# An antibody Fv against spermine/spermidine acetyltransferase

The antibody covers a patch of Vibrionaceae spermine/spermidine acetyltransferase where an exposed loop runs between a helix and neighbouring strands. This surface offers backbone groups for hydrogen bonding and a mixture of acidic and basic side chains. All structures and binding outcomes described here come from computation, not experiment.

Target sequence: MSLELRKINQHNFYEICQLKVAPHQRNLVDTNALSLAEANFMPCAWFKGVYLENVPIGFILINADPERLSLWRLMIDSSRQNKGYGREAIRLLKSELVKEFCVSELYTSVVPGPDSPIDFYISCGFQRTGEWVEGREIELSVSLVA

Starting Fv: VH: QVQLQESGPGLVKPSETLSLTCTVSGFSVSEYQLHWVRQAPGKGLEWLGVINSDGSTNYNTPFTSRLTISVDTSKNQFSLKLSSVTAADTAVYYCARRNSTGLAHWGQGTLVTVSS VL: EIVLTQSPDFQSVTPKEKVTITCRASQSVRKDLHWYQQKPDQSPKLLIKHASTLLSGIPSRFSGSGSGTDFTLTINSLEAEDAATYYCQQKYGSPLTFGQGTKLEIK

The predicted pose of the binder on its target:
């Protein structure tokens, strides 16, 4: 099994926009179309499609502030979930970010609750920082340096 | 309530291994970055190292060959072992938990004396 | 390694006076600079995070400022209970480092 992260361009953006999370996740993750539109207005957007053997299966959006990298969006298509692809995508992401940026950590945040992805992120090596984002999301971080 | 408490022998002989345990409550050791810091009598604070939730560690340079930090999630504890100790390792040892990039939660500290 | 140098090492101070402690980093730590107070026989207490943000419960007479390499902890109108050793700390670079400390005593 071989995942890779690919640039999104005029030739593949439509297939990335067709990927969908499960119905119960729709309130937790913006659509890829919305995320790509939002990226046009971010000064530091960094985003990739997640591919399994030439088939798009997911999407990643990073706010690449040089002082603080933040993972804003990660999704795996509902038909591909629970097969370890999200964890592998995070592993690849960390490897690419180490090559491209001179920061030691990647941040993210999650809303707590029964459908929260917090245990997924912890299983990927993320840790609670002890802070909250906007008083409602748990801040997590993971080291980019081994 | 977030609490940390160090425990272990107060006296260790030269050349032996110093071994300490930090018992925590109010949070899970599996979710946070966890640190050890020491302070020699009359001296400043010296960071020893950190353990991440995935078991990876980062040690301050002088200690890379002698220091081991580990976690026991079933007991909600993490520990420090420092091998080949000398009198220079006499210090109060603190365990601490991260808040943001600072250390907001500290144990009370335990004095370890290295003496024959 | 990022070296943090505090000044002064020691200061004898009079209650109600303004006290300033400085911390200089050997290279930029942006705003990743934190201040601690340690009273005798106690563990360190985080006072200020990210150069200028006061922790809950810390008296307003404490303030912090600075960015990059030069940072200042200020105590406006010193009180007797503020006699302690103060440390700056950074985690911008590895290893995490502390300044050497500044001891304040009451005249």
């Amino acid at each position: 099994m071989s995942l890779e992260l690919r640039k999104i361009n005029q030739h593949n953006f439509y297939e990335i926009c067709q990927l969908k999370v499960a119905p119960h996740q729709r309130n937790l993750v913006d659509t890829n179309a919305l995320s790509l539109a939002e990226a046009n207005f971010m000064p530091c957007a960094w985003f990739k499609g997640v591919y399994l053997e030439n088939v798009p299966i997911g999407f990643i959006l990073i706010n690449a502030d040089p002082e603080r990298l933040s993972l804003w969006r990660l999704m795996i298509d509902s038909s591909r979930q629970n097969k370890g692809y999200g964890r592998e995508a995070i592993r690849l992401l960390k490897s690419e970010l180490v090559k491209e940026f001179c920061v030691s950590e990647l941040y993210t945040s999650v809303v707590p609750g029964p459908d929260s992805p917090i245990d997924f992120y912890i299983s990927c090596g993320f840790q609670r920082t002890g802070e909250w984002v906007e008083g409602r999301e748990i801040e997590l971080s993971v080291s980019l340096v081994a | 309530q977030v609490q940390l408490q160090e425990s272990g022998p107060g006296l260790v002989k030269p050349s032996e291994t110093l071994s300490l345990t930090c018992t925590v409550s109010g949070f899970s050791v599996s979710e946070y970055q966890l640190h050890w810091v020491r302070q020699a009598p009359g001296k400043g604070l010296e960071w020893l190292g950190v353990i991440n939730s995935d078991g990876s560690t980062n040690y301050n340079t002088p200690f890379t060959s002698r220091l081991t930090i580990s976690v026991d999630t079933s007991k909600n504890q993490f520990s420090l072992k420092l091998s080949s100790v000398t009198a220079a390792d006499t210090a109060v040892y603190y365990c601490a938990r991260r808040n943001s990039t600072g250390l907001a939660h500290w144990g009370q500290g335990t004095l370890v004396t290295v003496s024959s | 390694e990022i070296v943090l140098t505090q000044s002064p090492d020691f200061q004898s101070v009079t209650p109600k006076e303004k006290v300033t402690i400085t911390c200089r980093a050997s290279q930029s730590v942006r705003k990743d600079l934190h201040w601690y107070q340690q009273k005798p026989d106690q563990s360190p207490k985080l006072l200020i995070k990210h150069a200028s943000t006061l922790l809950s419960g810390i008296p307003s007479r404490f303030s912090g400022s600075g960015s990059g390499t030069d940072f200042t902890l200020t105590i406006n109108s010193l009180e007797a209970e503020d006699a302690a050793t103060y440390y700056c700390q950074q985690k911008y670079g590895s290893p995490l480092t502390f300044g050497q400390g500044t001891k304040l005593e009451i005249k």

The prefixes H: and L: mark the antibody's heavy and light chains, and residues without a prefix belong to the target. Numbering is sequential along each chain.

In the starting design, H:Glu31 and H:Tyr32 hold Arg128, while H:Gln33, H:Asn52 and H:Ser53 gather around Gln127. CDR-H3 follows the target from Thr129 to Glu131. Salt bridges join H:Arg98 and L:Lys91 to Glu105, L:Lys49 to Glu131, and L:Arg30 to Glu67. Each trial mutates the best design so far, called the incumbent, and is compared with it.

## The heavy chain along the target's central loop

Trial 1, H:p.Tyr32Phe/H:p.Asn52Arg/H:p.Arg98Pro, ranks far worse than the starting design. Phenylalanine lacks the hydroxyl of H:Tyr32, which hydrogen-bonds to Arg128, and arginine puts a long cation in place of the amide facing Gln127. Proline cannot reproduce the salt bridge from H:Arg98 to Glu105 and also constrains the backbone. No reliable pose emerges, so these remain possible causes.

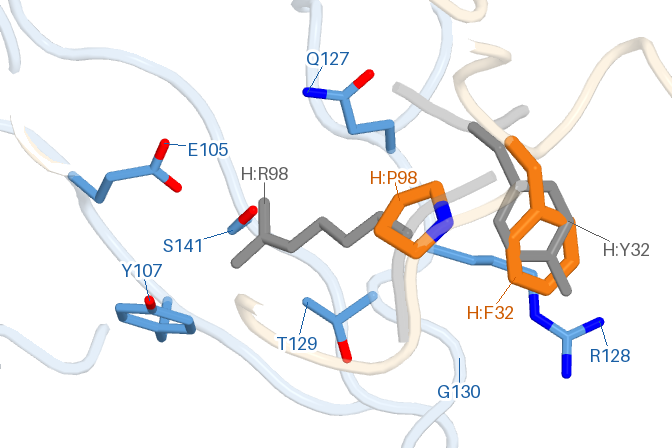
H:p.Tyr32Phe/H:p.Arg98Pro, with old side chains in gray, new ones in orange, and target residues including Glu105, Arg128 and Ser141 in blue. Throughout, dashed lines are the polar contacts of just the one model drawn; some don't hold up in repeat predictions, and the text doesn't count them.

Trial 2 introduces H:p.Asn99Ser/H:p.Ser100Asp, and predicted affinity is essentially unchanged. H:Ser99 trades a hydrogen bond to the Gly130 backbone for one to Glu131. H:Asp100 keeps the main-chain bond to Thr129 and gains a salt bridge with Arg68, but lies near the negative charges of Glu131 and Glu139. Attraction and repulsion may cancel. Neither mutation is carried forward.

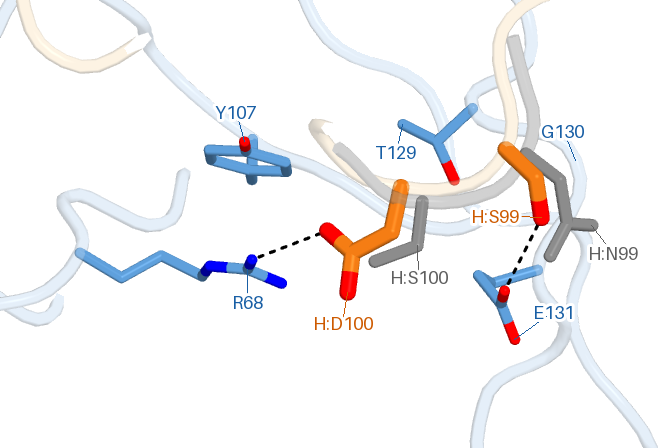
H:p.Asn99Ser/H:p.Ser100Asp beside target Arg68, Thr129, Gly130 and Glu131.

With H:p.Asn52Lys/H:p.Ser56Lys/H:p.Ser100Asn, trial 3 is predicted to bind far worse. In the incumbent, H:Asn52 hydrogen-bonds to Gln127, H:Ser56 makes no lasting contact, and H:Ser100 bonds to Thr129 through backbone atoms that asparagine also has. The lysine at H:52 is therefore a reasonable suspect, although the variant's own contacts are uncertain.

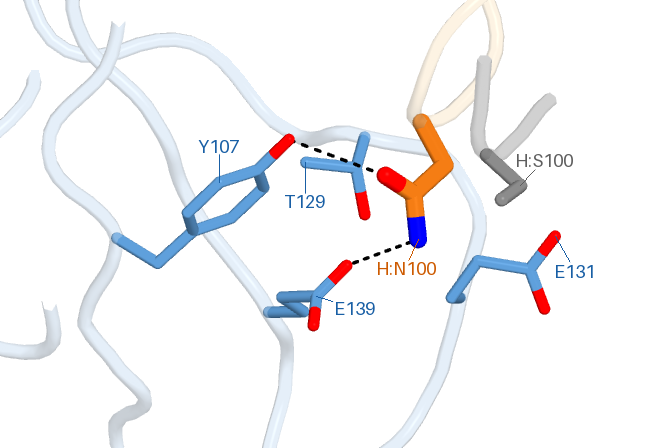
H:p.Ser100Asn with target Tyr107, Thr129, Glu131 and Glu139.

Trial 4 combines H:p.Asn52Lys/H:p.Asn99Ser/H:p.Ser100Asp and ranks far worse. It differs from the neutral trial 2 only by H:Lys52, which isolates that residue as damaging in this background. A long, positive side chain may fit poorly where the compact asparagine rests against Gln127, but there is no dependable pose to confirm this.

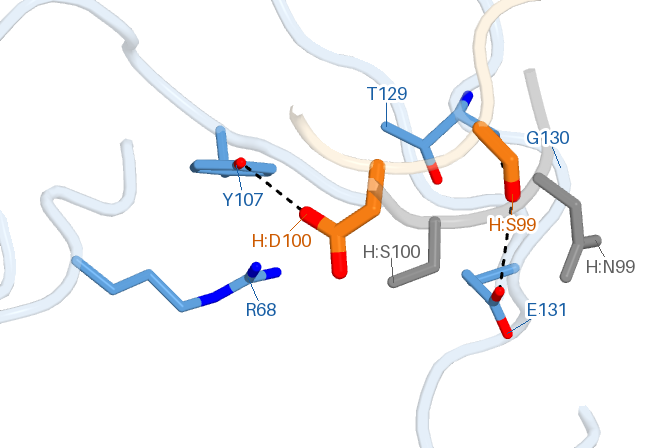
H:p.Asn99Ser/H:p.Ser100Asp among target Arg68, Tyr107, Thr129 and Glu131.

## Charged partners around Arg128 and Glu105

In trial 5, H:p.Glu31Arg/H:p.Ser53Gly/L:p.Lys91His gives much lower predicted affinity. The acidic partner of Arg128 becomes a like charge, a lysine paired with Glu105 becomes a mostly neutral histidine, and H:53 loses its side chain beside Gln127. Poorer charge matching is a plausible explanation, though the model settles on no clear arrangement.

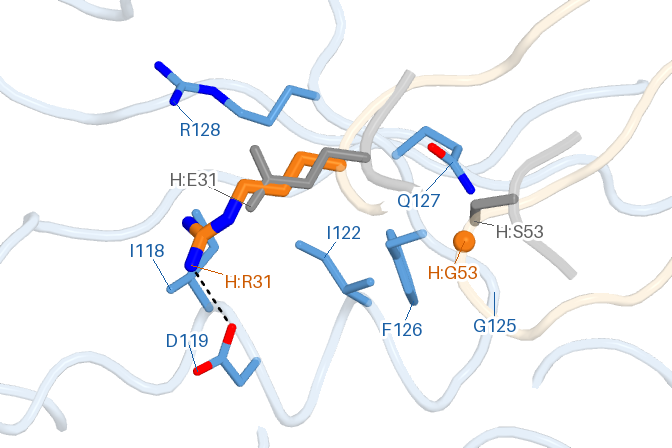
H:p.Glu31Arg/H:p.Ser53Gly near target Ile122, Gln127 and Arg128.

Trial 6 makes H:p.Arg98Trp/H:p.Asn99Arg/L:p.Arg30His, and the design ranks far worse. The original H:Arg98 pairs with Glu105, hydrogen-bonds to Ser141 and lies against Thr129, a combination that a rigid, uncharged indole is unlikely to supply. The residues facing Gly130 and Glu67 change too, and without a trustworthy pose the loss cannot be apportioned.

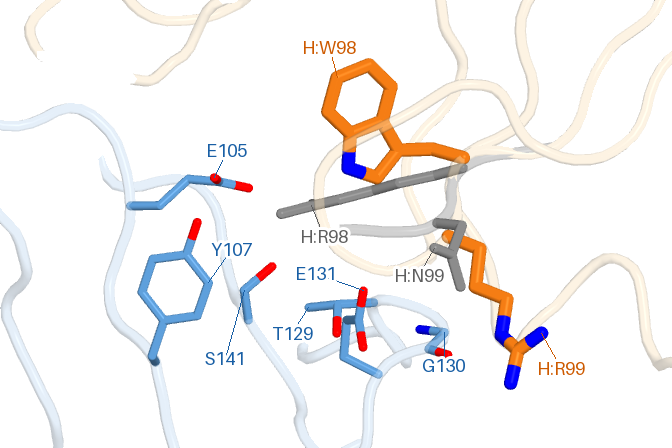
H:p.Arg98Trp/H:p.Asn99Arg laid onto the incumbent's pose, with target Glu105, Gly130 and Ser141.

The mutations of trial 7, H:p.Ser30Tyr/H:p.Asn52Tyr/H:p.Thr101Ser, lower predicted affinity sharply. In the incumbent, H:Ser30 only grazes Ile122 and H:Thr101 only brushes Tyr107, whereas H:Asn52 engages Gln127 directly. An aromatic ring may be too bulky for that site, but the placement of the new side chains is unresolved.

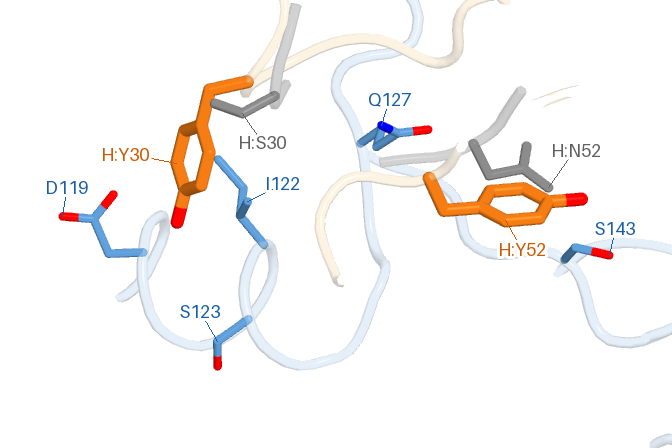
H:p.Ser30Tyr/H:p.Asn52Tyr with target Ile122, Gln127 and Ser143.

Trial 8, H:p.Asn52Gln/H:p.Arg98Tyr, is predicted to bind much worse. Glutamine preserves the amide that meets Gln127 but carries it one methylene farther out, while tyrosine removes a charge that complements Glu105. Either altered reach or lost charge could matter, and the poorly defined complex does not distinguish them.

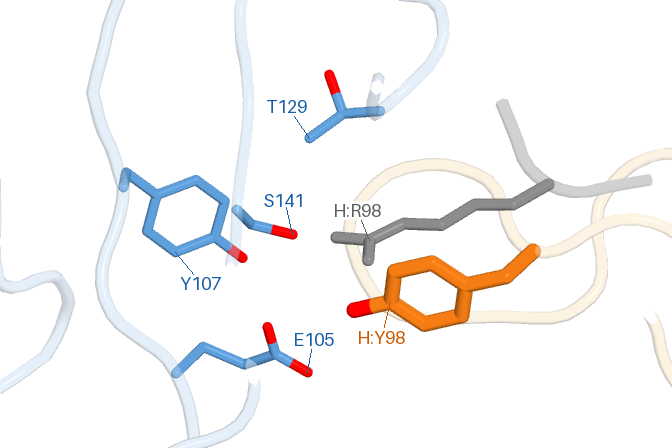
H:p.Arg98Tyr beside target Glu105, Tyr107, Thr129 and Ser141.

For H:p.Glu31Arg/H:p.Ser53Tyr/H:p.Arg97Asn, in trial 9, the ranking is far worse. The charge facing Arg128 is again reversed, and a large ring replaces the small serine against Gln127. H:Arg97 has only marginal contact with Gly130, though it might support its own loop. Repulsion and crowding are both credible, but neither can be checked against a reliable structure.

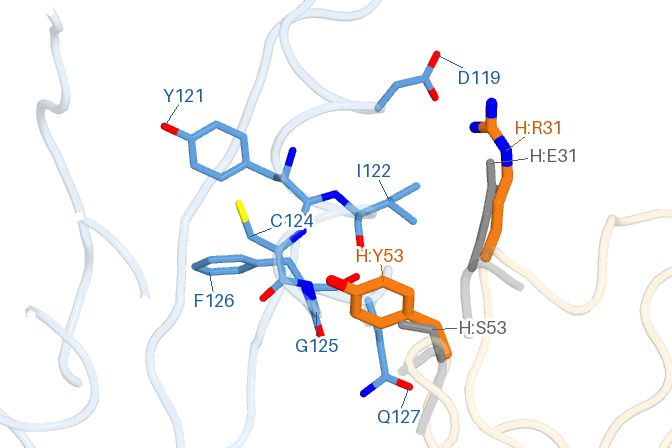
H:p.Glu31Arg/H:p.Ser53Tyr superimposed on the incumbent's pose, with target Ile122, Gly125, Phe126 and Gln127.

Trial 10 pairs H:p.Glu31Asp/H:p.Asn52Lys, and predicted affinity is far lower. Aspartate keeps the negative charge that suits Arg128, with less reach. The variant has no well-defined pose, but trial 4 suggests that the lysine replacing the partner of Gln127 could suffice for the loss. The result therefore says little about H:Asp31 alone.

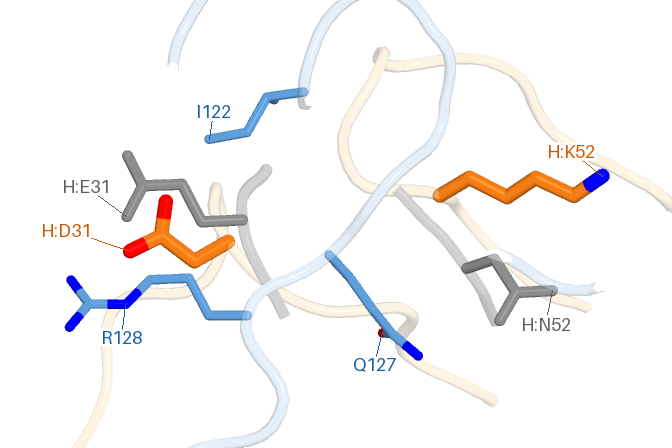
H:p.Glu31Asp/H:p.Asn52Lys near target Ile122, Gln127 and Arg128.

Trial 11 carries H:p.Ser53Asn/H:p.Arg98Trp/H:p.Asn99Lys and ranks much worse. As in trial 6, tryptophan replaces the arginine paired with Glu105, and a cation replaces the asparagine bonded to Gly130. The resemblance hints at a shared cause in CDR-H3. The new contacts are unknown, however, and the larger residue at H:53 may contribute.

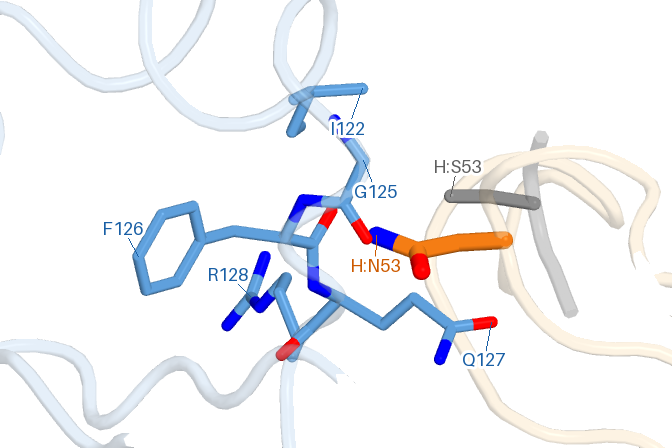
H:p.Ser53Asn placed on the incumbent's pose, with target Ile122, Gly125 and Gln127.

In trial 12, H:p.Tyr32Trp/H:p.Arg97Tyr/H:p.Arg98Ser is predicted to bind far worse. Serine is uncharged and probably too short to link Glu105 and Ser141 as H:Arg98 does. CDR-H3 also loses the neighbouring positive charge, and the ring against Arg128 grows larger. The variant cannot be positioned with confidence, so the separate effects stay open.

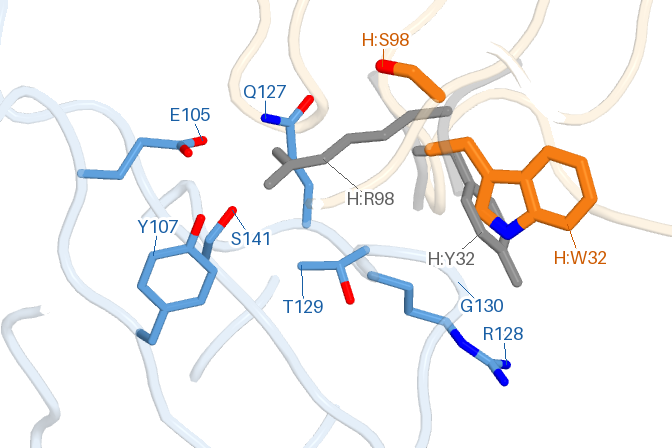
H:p.Tyr32Trp/H:p.Arg98Ser overlaid on the incumbent's pose, with target Glu105, Arg128 and Ser141.

## CDR-H2 and the light-chain rim

Trial 13, H:p.Glu31Trp/H:p.Asn52Gln/L:p.Lys49Gly, has much lower predicted affinity. It removes the charged partners of Arg128 and Glu131 and lengthens the amide at Gln127. Although L:Lys49 is a framework residue, it contacts the target directly. The losses may add up, but no convincing pose is available to show it.

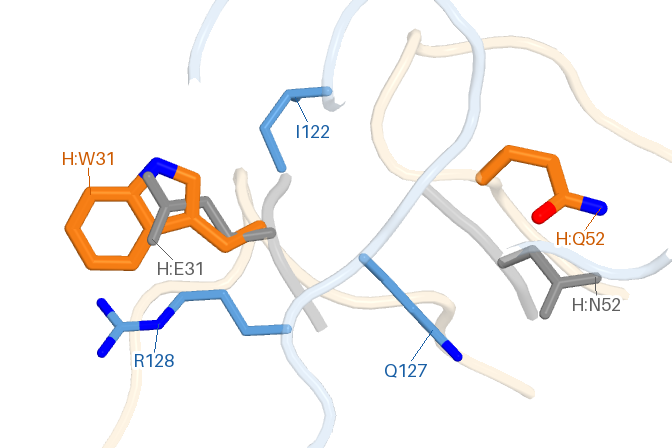
H:p.Glu31Trp/H:p.Asn52Gln beside target Ile122, Gln127 and Arg128.

With H:p.Asn52Ser/L:p.Arg30Asn, trial 14 ranks far worse. Both replacements are polar and shorter than the originals, which contact Gln127 and Glu67 respectively. Excess bulk is thus an unlikely explanation here. The side chains may fall short of useful partners, although the geometry is too uncertain to tell.

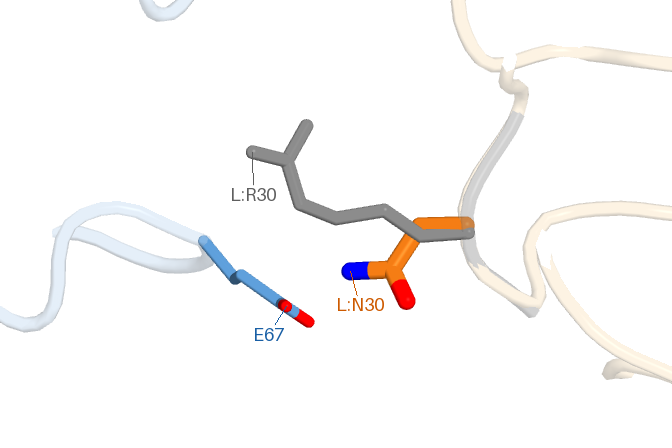
L:p.Arg30Asn laid onto the incumbent's pose beside target Glu67.

Trial 15 introduces H:p.Ser53His/L:p.Arg30Tyr and is predicted to bind much worse. An imidazole replaces the small serine at Gln127, and a neutral ring replaces the salt-bridge partner of Glu67. With no secure pose, this trial alone cannot separate the two effects. The starting design is still the incumbent.

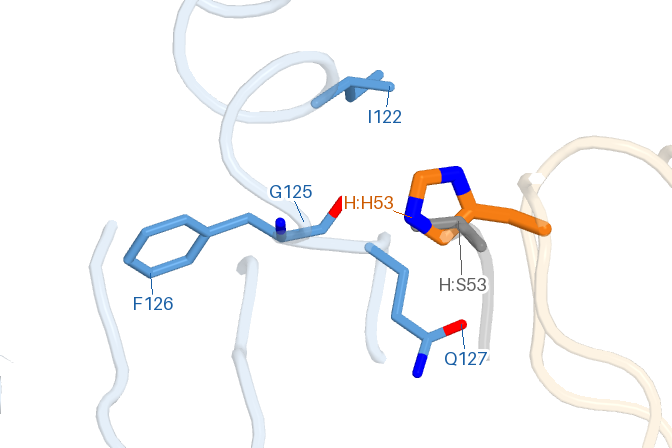
H:p.Ser53His with target Ile122, Gly125, Phe126 and Gln127.

Trial 16 introduces L:p.Arg30Tyr/L:p.Tyr92Arg and ranks better. L:Tyr30 still lies against Glu67, without the salt bridge. Where L:Tyr92 hardly reaches Ser104, L:Arg92 hydrogen-bonds to the backbone of Pro66, a role suited to a long, flexible donor. Elsewhere, H:Ser53 gains a hydrogen bond to Gln127, while H:Glu31 loses its contact with Ile122 and its salt bridge with Arg128.

The new bonds may outweigh those losses, but neither mutation can be credited alone. Because L:Tyr30 is tolerated here, H:His53 becomes the likelier cause of the result in trial 15. Both light-chain mutations pass into the new incumbent.

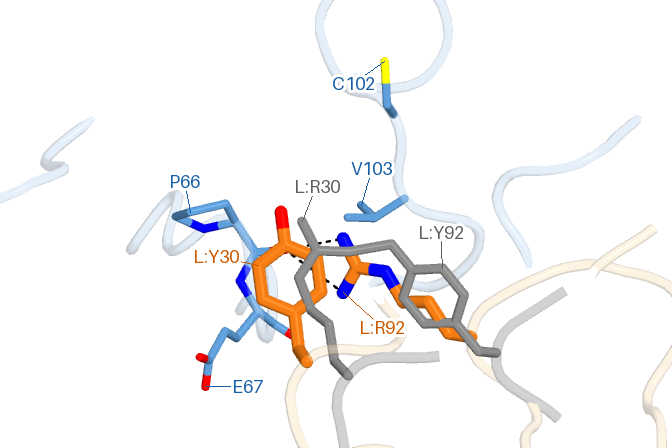
L:p.Arg30Tyr/L:p.Tyr92Arg near target Pro66, Glu67, Cys102 and Val103.

Trial 17 adds H:p.Ile51Met/H:p.Asn52Asp/H:p.Asn99Leu, and predicted affinity is far higher. H:Asp52, similar in size to asparagine but negatively charged, leaves Gln127 and hydrogen-bonds to Ser143. H:Met51 lightly touches Gln127, where isoleucine has no steady contact. H:Leu99 rests against Gly130, giving up the asparagine's bond to that backbone and its contact with Glu131.

The surrounding contacts also shift. Gln127 loses its hydrogen bonds with H:Ser53 and gains bonds with the backbones of H:Val29 and H:Ser30, while H:Glu31 recovers its salt bridge with Arg128. The gain may reflect a better seating of the heavy-chain loops, though no single mutation is isolated. All three are kept.

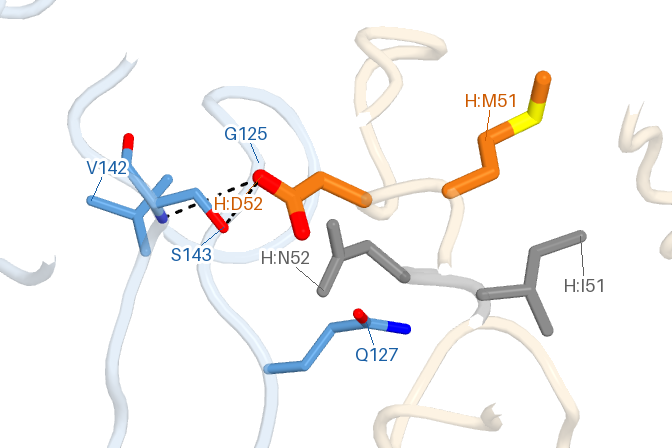
H:p.Ile51Met/H:p.Asn52Asp with target Gly125, Gln127, Val142 and Ser143.

## The interface as a whole

The design from trial 17 is the best overall. It carries H:p.Ile51Met/H:p.Asn52Asp/H:p.Asn99Leu/L:p.Arg30Tyr/L:p.Tyr92Arg, ranks far better than the start, and has a confidently predicted interface.

Final Fv: VH: QVQLQESGPGLVKPSETLSLTCTVSGFSVSEYQLHWVRQAPGKGLEWLGVMDSDGSTNYNTPFTSRLTISVDTSKNQFSLKLSSVTAADTAVYYCARRLSTGLAHWGQGTLVTVSS VL: EIVLTQSPDFQSVTPKEKVTITCRASQSVYKDLHWYQQKPDQSPKLLIKHASTLLSGIPSRFSGSGSGTDFTLTINSLEAEDAATYYCQQKRGSPLTFGQGTKLEIK

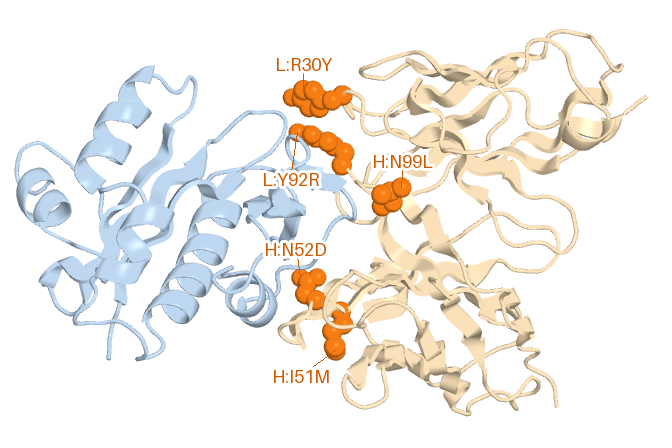
The whole final complex, with the target in pale blue, the binder in pale orange, and side chains that differ from the start as orange spheres.

The predictions favor a binder that follows the target's central loop with backbone hydrogen bonds, from H:Val29, H:Ser30 and H:Tyr32 to Gln127, from H:Glu31 to Arg128, and from H:Ser100 to Thr129. Complementary charges surround this core. Acidic H:Glu31 and H:Asp54 meet Arg128 and Lys94, while basic L:Lys49 and L:Lys91 meet Glu131 and Glu105. Arginine appears especially suited to H:98, where it pairs with Glu105 and hydrogen-bonds to Tyr107 and Ser141.

In CDR-H2, the favored side chains are compact and polar: aspartate at H:52 for Ser143, and serine at H:53, which fits against the backbone of Ile122, Gly125 and Phe126. Methionine at H:51 and leucine at H:99 are favored in company with that aspartate. At the rim, the preferred pair is tyrosine at L:30 against Glu67 and arginine at L:92, bonding to the backbone of Pro66 and Glu67.

The clearest thing to avoid is lysine at H:52. The predictions also disfavor other large residues there, bulk at H:53, a positive charge at H:31 and replacement of H:Arg98, although these cautions rest on mutations made in combination.